Interviewer: The target is an ArsR family transcriptional regulator from Alicyclobacillaceae.

Its sequence is MFHVNETYEWLDSQGKIDVVCKALADPIRRSLLKILGEKQYFCHLDGETVNGVCVQDLSKLLKLPQSTVSRHLSILRQAGLVGHEQKGTWHYYYCRVETLKKLERWIQSMIPKDLDKEDEKANF

The starting minibinder is NGEMSEEEEEIFEAIAALLAKLYRLMREDGKSSEEIMDLWDEALNFMYDNFDEDDAREAVDAIYAQ

The predicted pose of the binder on its target:
Amino acid sequence: MFHVNETYEWLDSQGKIDVVCKALADPIRRSLLKILGEKQYFCHLDGETVNGVCVQDLSKLLKLPQSTVSRHLSILRQAGLVGHEQKGTWHYYYCRVETLKKLERWIQSMIPKDLDKEDEKANF
Amino acid sequence: NGEMSEEEEEIFEAIAALLAKLYRLMREDGKSSEEIMDLWDEALNFMYDNFDEDDAREAVDAIYAQ
Repeated sequence: MFHVNETYEWLDSQGKIDVVCKALADPIRRSLLKILGEKQYFCHLDGETVNGVCVQDLSKLLKLPQSTVSRHLSILRQAGLVGHEQKGTWHYYYCRVETLKKLERWIQSMIPKDLDKEDEKANF
Repeated sequence: NGEMSEEEEEIFEAIAALLAKLYRLMREDGKSSEEIMDLWDEALNFMYDNFDEDDAREAVDAIYAQ
């Protein structure tokens, strides 16, 4: 065998898209992402607002046990859609904007250019 | 109590003990790392994926109650 067949079927990033799409195929996980993107829900630590939400607050907002929320957050984190941060003994989760931007670009690549007619007003 | 076999019970308890230890590490000031979070996520999802959901939820709730 002396050929290396490069196919367009799929790169590692394409495999990542499958994981992301599967993670988004759940209404609880979509609600978590929406909450994590809204400043009104961000935690306050020592008089400062951090850019994320703790499991306890997510549990209260969704009216779900912390174990259930933690399971969904773990799925989202493994998909690269959320991050986790520790500040002192406080733990919070946040939206990973970079992953969402990659998803946005991937969706845009699927839209035919002639149907997406650019709106140049936004630039001028 | 899904009436797990003795072997399944041993595996369940080992995973619950691992989760409890990982959780304690995560609560220590500045000790949480990406590797610890990765292990937590993998163990948590394994428990939910391979055992009765109510048993998994009860075990994880007990960890949070510590």

Designer: All the structures and outcomes we discuss are computed predictions about the binding interface, not measurements.

Interviewer: What does M37Y do in the binder's second helix?

Designer: M37 lies against the target's R77 and H84, and its backbone hydrogen-bonds to R77. The substitution is expected to reduce affinity, so the starting sequence remains the working design. The mutant has no reliable modelled placement on the target, which leaves the cause unclear.

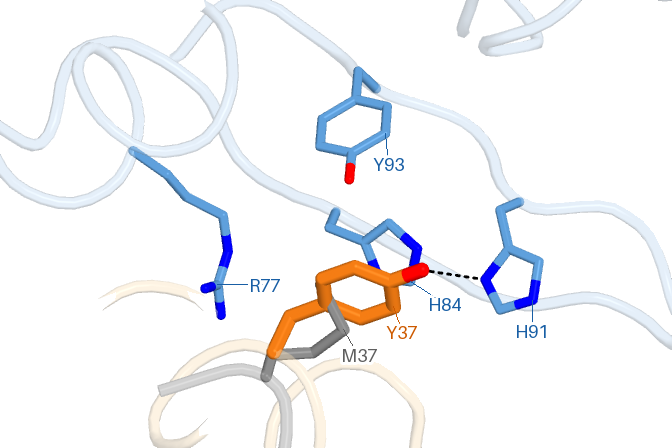
M37Y near the target's R77, H84, H91 and Y93, with the old side chain gray, the new one orange and target residues blue. In every panel, a dashed line is a polar contact in that particular model; the description keeps to bonds found in a majority of the models.

Interviewer: And the same substitution with another in that helix, M37Y/N45L?

Designer: N45 hydrogen-bonds to the target's Q78. This pair is a better predicted binder and becomes the working design. Y37 rests against the target's R77 and H84 and hydrogen-bonds to H91, while L45 covers S74 and I75. The salt bridge to target R71 shifts from binder D49 to E53. Since M37Y alone fares worse, leucine makes the difference here, probably by giving I75 a hydrophobic partner.

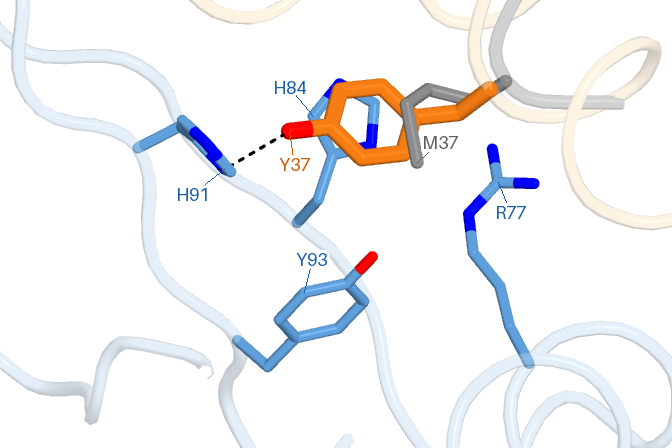
M37Y in the M37Y/N45L mutant, with the target's R77, H84, H91 and Y93.

Interviewer: What about L44F/L45N/R57Q?

Designer: In the second helix, L44 contacts the target's S70, and L45 contacts S74 and I75. R57, in the third, only grazes S67 and T68. The combination is predicted to be very damaging and is dropped, with no dependable binding mode emerging. Asparagine restores the polar residue that fared poorly alongside Y37, and phenylalanine may crowd S70, but their effects can't be separated.

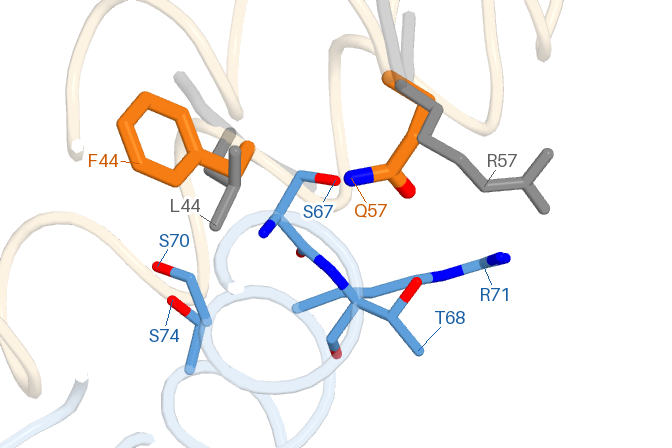
R57Q and L44F overlaid on the earlier design's pose, with the target's S67, T68, S70, R71 and S74.

Interviewer: How does S32G fare, in the loop between the binder's first and second helices?

Designer: S32 has only marginal contact with the target's Q86 in the working design. The modelled interaction gets much stronger, and we keep the glycine. The backbones of G32 and M26 now hydrogen-bond to Q86. M26 also gains contact with target H84, and Y37 with E85, though Y37 loses its bond to H91. Glycine allows backbone angles that serine disfavors, which may let the loop settle against the target's strand.

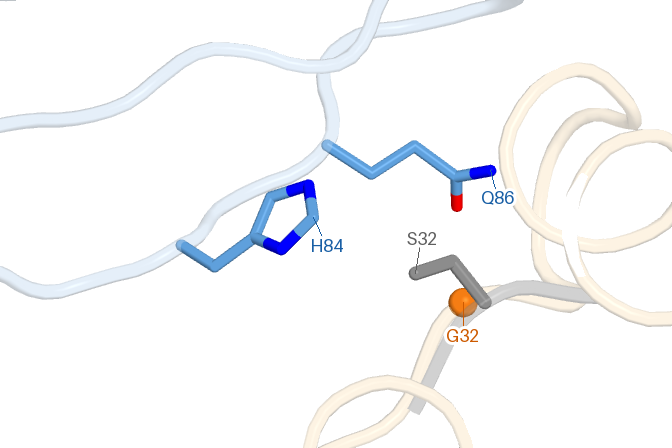
S32G beside the target's H84 and Q86.

Interviewer: And next door, K31R?

Designer: K31 just brushes the target's Q86. The mutant is a poorer predicted binder, so lysine stays. Arginine makes no more contact than lysine, and binder M26 loses its packing against target H91. The bulkier group may nudge the loop, although the contacts don't show how.

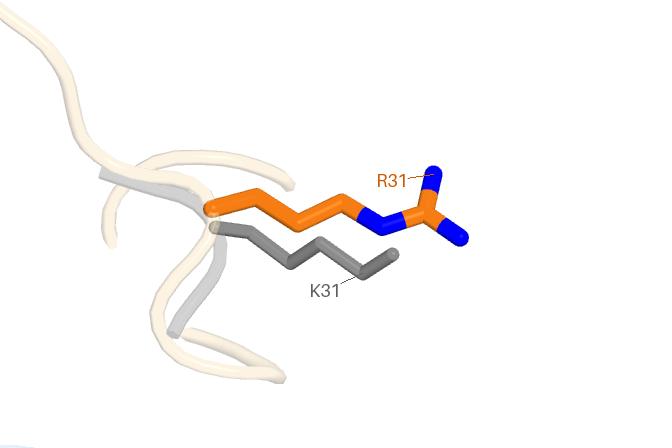
K31R, with no target residue close enough to be drawn.

Interviewer: What happens with M26N/R27Q/E53Y?

Designer: In the first helix, M26 nestles against the target's H84 and H91 and bonds to Q86 through its backbone, while R27 skims Q86, T89 and H91. E53, in the third helix, forms the salt bridge with R71. This mutant is expected to reduce affinity sharply and is discarded. Its position on the target is uncertain. Losing both methionine's nonpolar surface and a charge pair could explain the result, but no single substitution can be blamed.

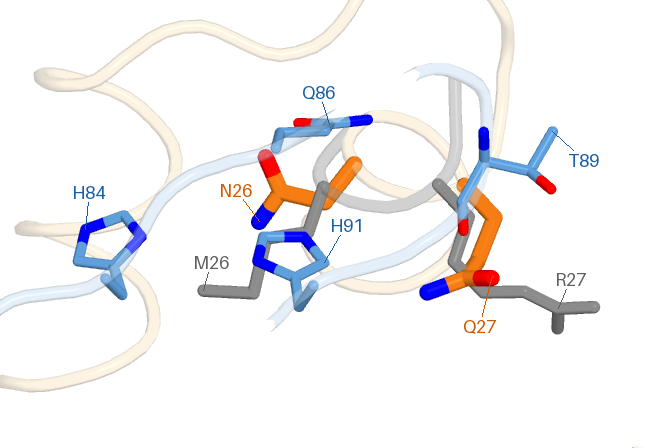
M26N and R27Q with the target's H84, Q86, T89 and H91.

Interviewer: What if only position 27 changes, as R27L?

Designer: That replaces the arginine at the fringe of the target's Q86, T89 and H91. It is predicted to be tolerated, with no real gain, so the working design keeps R27. Leucine makes the same faint contacts, suggesting that the positive charge contributes little here.

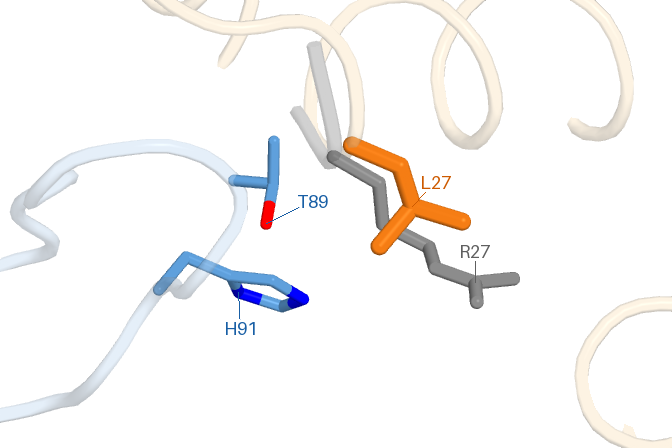
R27L near the target's T89 and H91.

Interviewer: In the third helix, what comes of R57Q/D61E?

Designer: R57 lightly touches the target's S67 and T68, and D61 hydrogen-bonds to both the side chain and backbone of S67. Predicted affinity is about the same, and neither substitution is kept. Q57 stays peripheral. E61 preserves the S67 bonds, leans against that serine and also reaches the backbone of target Q66. The longer acid seems to do the same job, with no net benefit from its added contacts.

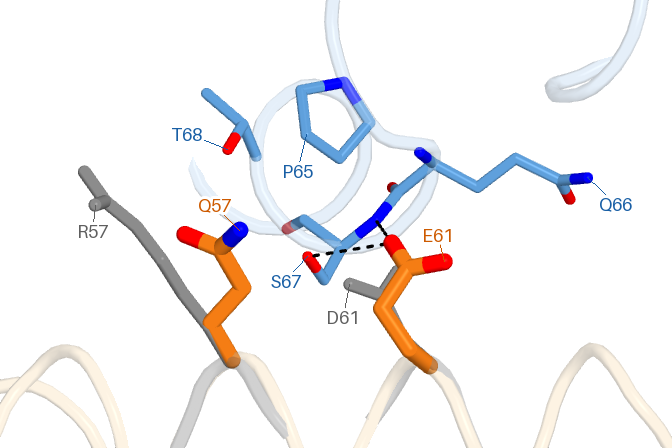
D61E and R57Q with the target's P65, Q66, S67 and T68.

Interviewer: And D61N?

Designer: This removes the charge from the aspartate that bonds to the target's S67. The modelled interaction is essentially unchanged, so D61 stays. Asparagine makes the same hydrogen bonds, which suggests that this spot needs a polar partner more than a negative charge.

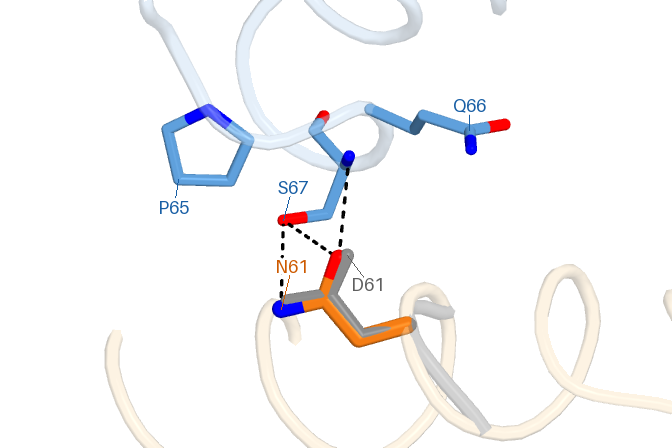
D61N beside the target's P65, Q66 and S67.

Interviewer: How about R27H/W40Y/V60G, which spans all three helices?

Designer: R27 sits at the edge of the target's Q86, T89 and H91, W40 makes glancing contact with S74 and Y93, and V60 rests on S67. The result is a far poorer predicted binder with no trustworthy docked structure, and we leave it behind. Glycine removes valine's packing and tends to destabilize helices, while replacing tryptophan could disturb the binder's core. Either might contribute, and histidine isn't ruled out.

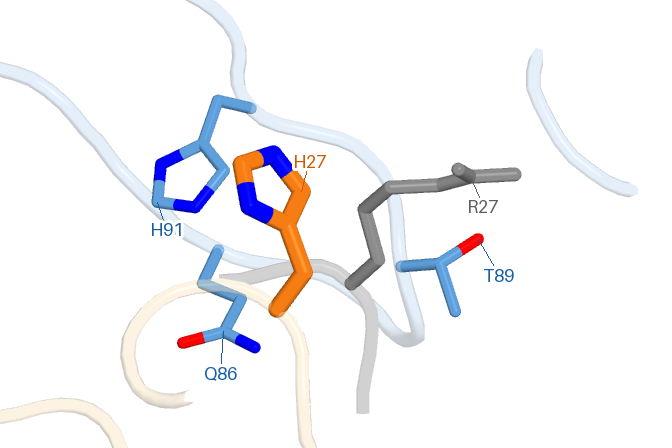
R27H with the target's Q86, T89 and H91.

Interviewer: What does D41T do in the second helix?

Designer: D41 forms a salt bridge with the target's R77, hydrogen-bonds to S74, and fits against both of them and Q78. The substitution is predicted to be severely damaging, so aspartate stays. The mutant can't be placed with confidence. Threonine has no charge to pair with R77, and its branched shape suits a helix poorly, so it probably undoes a central anchor.

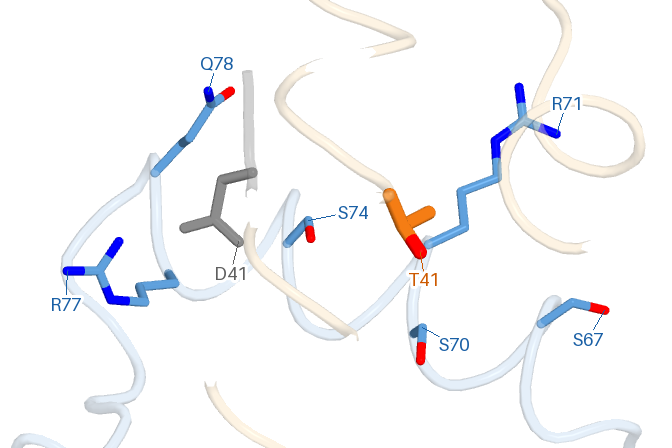
D41T overlaid on the earlier design's pose, with the target's S67, S70, R71, S74, R77 and Q78.

Interviewer: Back in the loop, what about G30A?

Designer: The backbone of G30 hydrogen-bonds to the target's Q86. With alanine, the modelled interaction gets weaker, and we retain glycine. That bond disappears, leaving A30 only just in reach of the target's Q86 and G88, and binder D29 loses contact with G88. Even a methyl group seems enough to alter the turn that presents this backbone to the target.

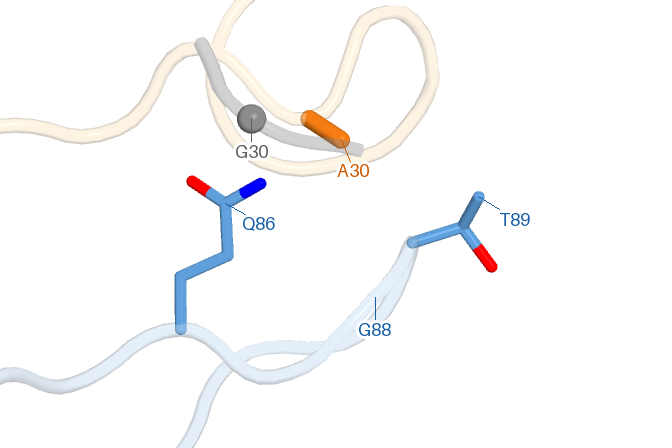
G30A near the target's Q86, G88 and T89.

Interviewer: And E42S, in the second helix?

Designer: E42 has little contact with the target beyond grazing Q78. Serine is predicted to be tolerated but brings no advantage, so the working design is unchanged. It grazes Q78 too. Although it adjoins the binder's D41, this position apparently lies outside the important contacts.

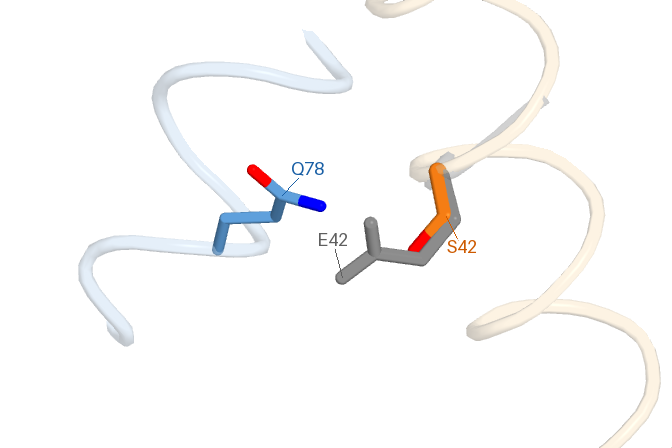
E42S beside the target's Q78.

Interviewer: What is the outcome for I15V/D29E/R57D?

Designer: I15, in the first helix, has no persistent target contact. D29, in the loop, lies against the target's G88, and R57 skims S67 and T68. Together the substitutions are expected to enhance affinity, and all three enter the working design. V15 remains away from the target, E29 keeps the G88 contact, and D57 sits more closely against S67, although binder Y48 loses its hydrogen bond to the S67 backbone. An acid may suit the neighborhood of target R71 better than arginine does, but no substitution can be credited individually.

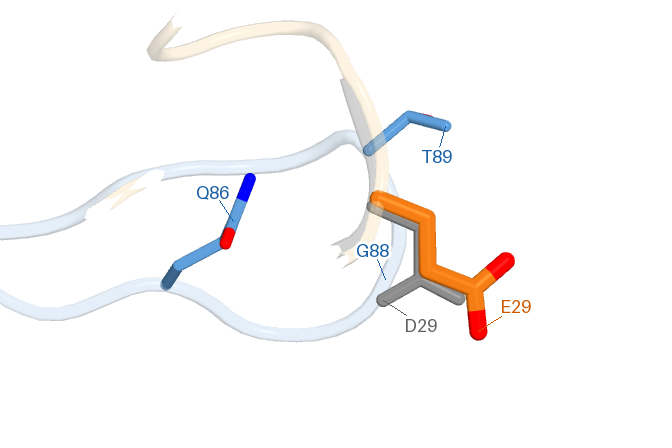
D29E with the target's Q86, G88 and T89.

Interviewer: What about D57Y/D61G?

Designer: Both aspartates face the target's S67, with D57 resting against it and D61 hydrogen-bonding to it. The modelled interaction becomes much weaker, and the mutant is set aside. Y57 still contacts S67, but G61 hardly does. The binder's Y48 regains its bond to the S67 backbone and Y64 gains contact with that serine, without making up the loss. Glutamate and asparagine kept the hydrogen bonds at 61 and were tolerated, so losing those bonds is a plausible cause, though tyrosine could share the blame.

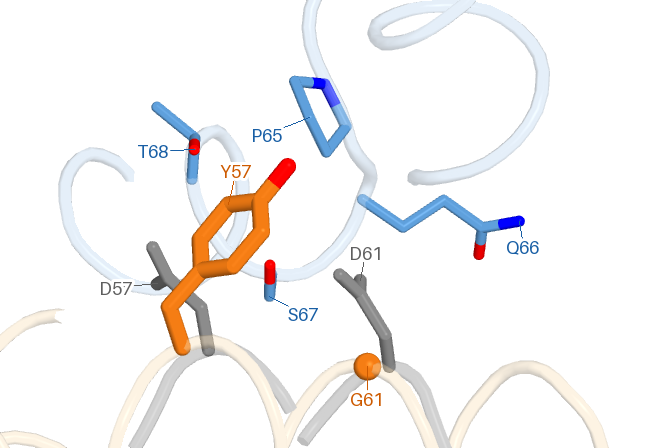
D57Y and D61G with the target's P65, Q66, S67 and T68.

Interviewer: How does G2P/E3P/E28S turn out?

Designer: G2 and E3, at the binder's N-terminus, make no lasting contact with the target. E28, in the loop, hydrogen-bonds to the target's Q86 through its backbone. Predicted binding stays roughly level, so none is carried forward. The prolines remain clear of the target, and S28 makes the same bond, presumably because it doesn't depend on the glutamate side chain.

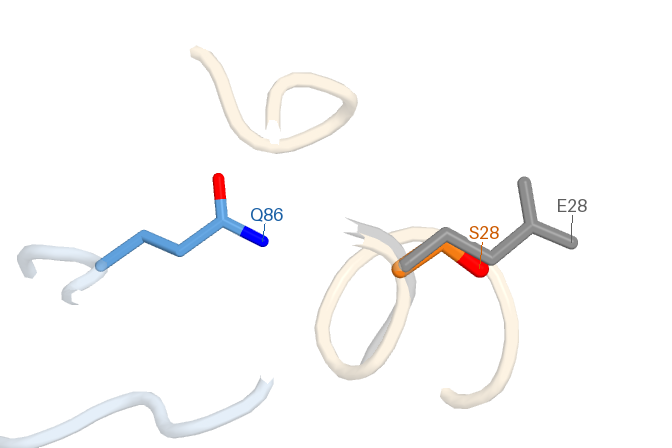
E28S beside the target's Q86.

Interviewer: And Y48W, in the second helix?

Designer: Y48 lies against the target's R71. Tryptophan is expected to reduce affinity, so tyrosine stays. W48 keeps the R71 contact and adds one with target S67, so the contacts alone don't explain the decline. The larger ring may simply fit less comfortably there.

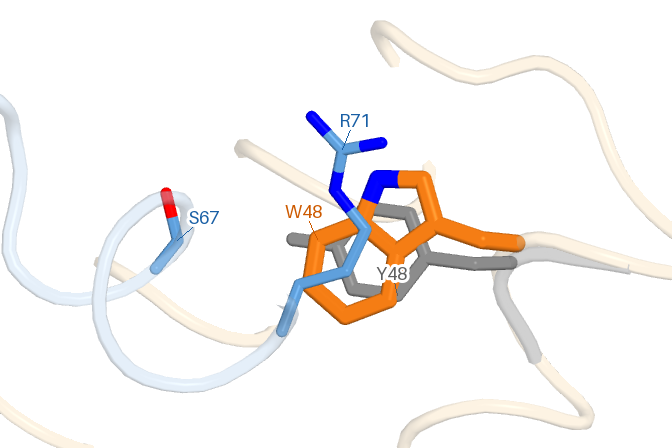
Y48W with the target's S67 and R71.

Interviewer: Which design comes out best overall?

Designer: The one carrying I15V/D29E/S32G/M37Y/N45L/R57D. It is a far better predicted binder than the start, and its interface is modelled with confidence.

Its sequence is NGEMSEEEEEIFEAVAALLAKLYRLMREEGKGSEEIYDLWDEALLFMYDNFDEDDADEAVDAIYAQ

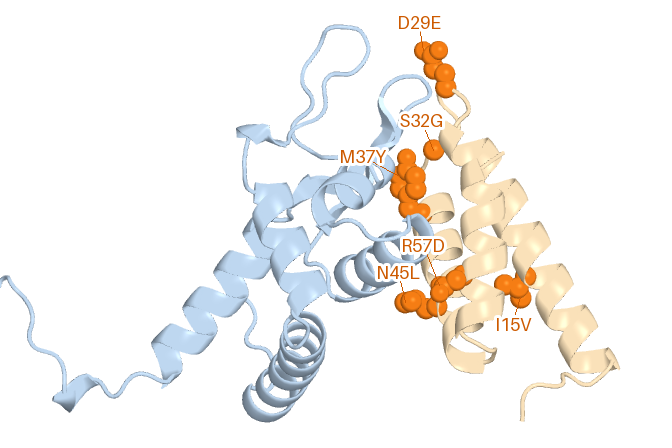
The whole final complex, with the target pale blue, the binder pale orange and side chains that differ from the start as orange spheres.

Interviewer: So what does this target want from a binder?

Designer: Along the target's helix, the predictions favor acids facing the arginines: binder D41 at R77, supported by E34 and D38, and E53 at R71. They favor nonpolar packing beside those charges, with binder L45 over the target's S74, I75 and Q78, and tyrosine at 48 against R71. Near the target's S67, binder position 61 appears to need a hydrogen-bonding side chain, whether aspartate, glutamate or asparagine. The binder's L44, V60 and Y64 cover the target's S67 and S70, though their individual contributions are untested.

At the target's strands, the predictions favor a binder loop that offers its backbone to Q86, with glycines at 30 and 32. Binder M26 and Y37 pack around target H84, with the tyrosine favored only in the company of L45. Binder positions 27, 28 and 42 and the N-terminus look more forgiving.

The predictions argue against threonine at binder position 41, side chains on those loop glycines, and extra bulk at 31 or 48. Mutants that put glycine at 60 or 61 also fare badly, although other substitutions accompany it in each case.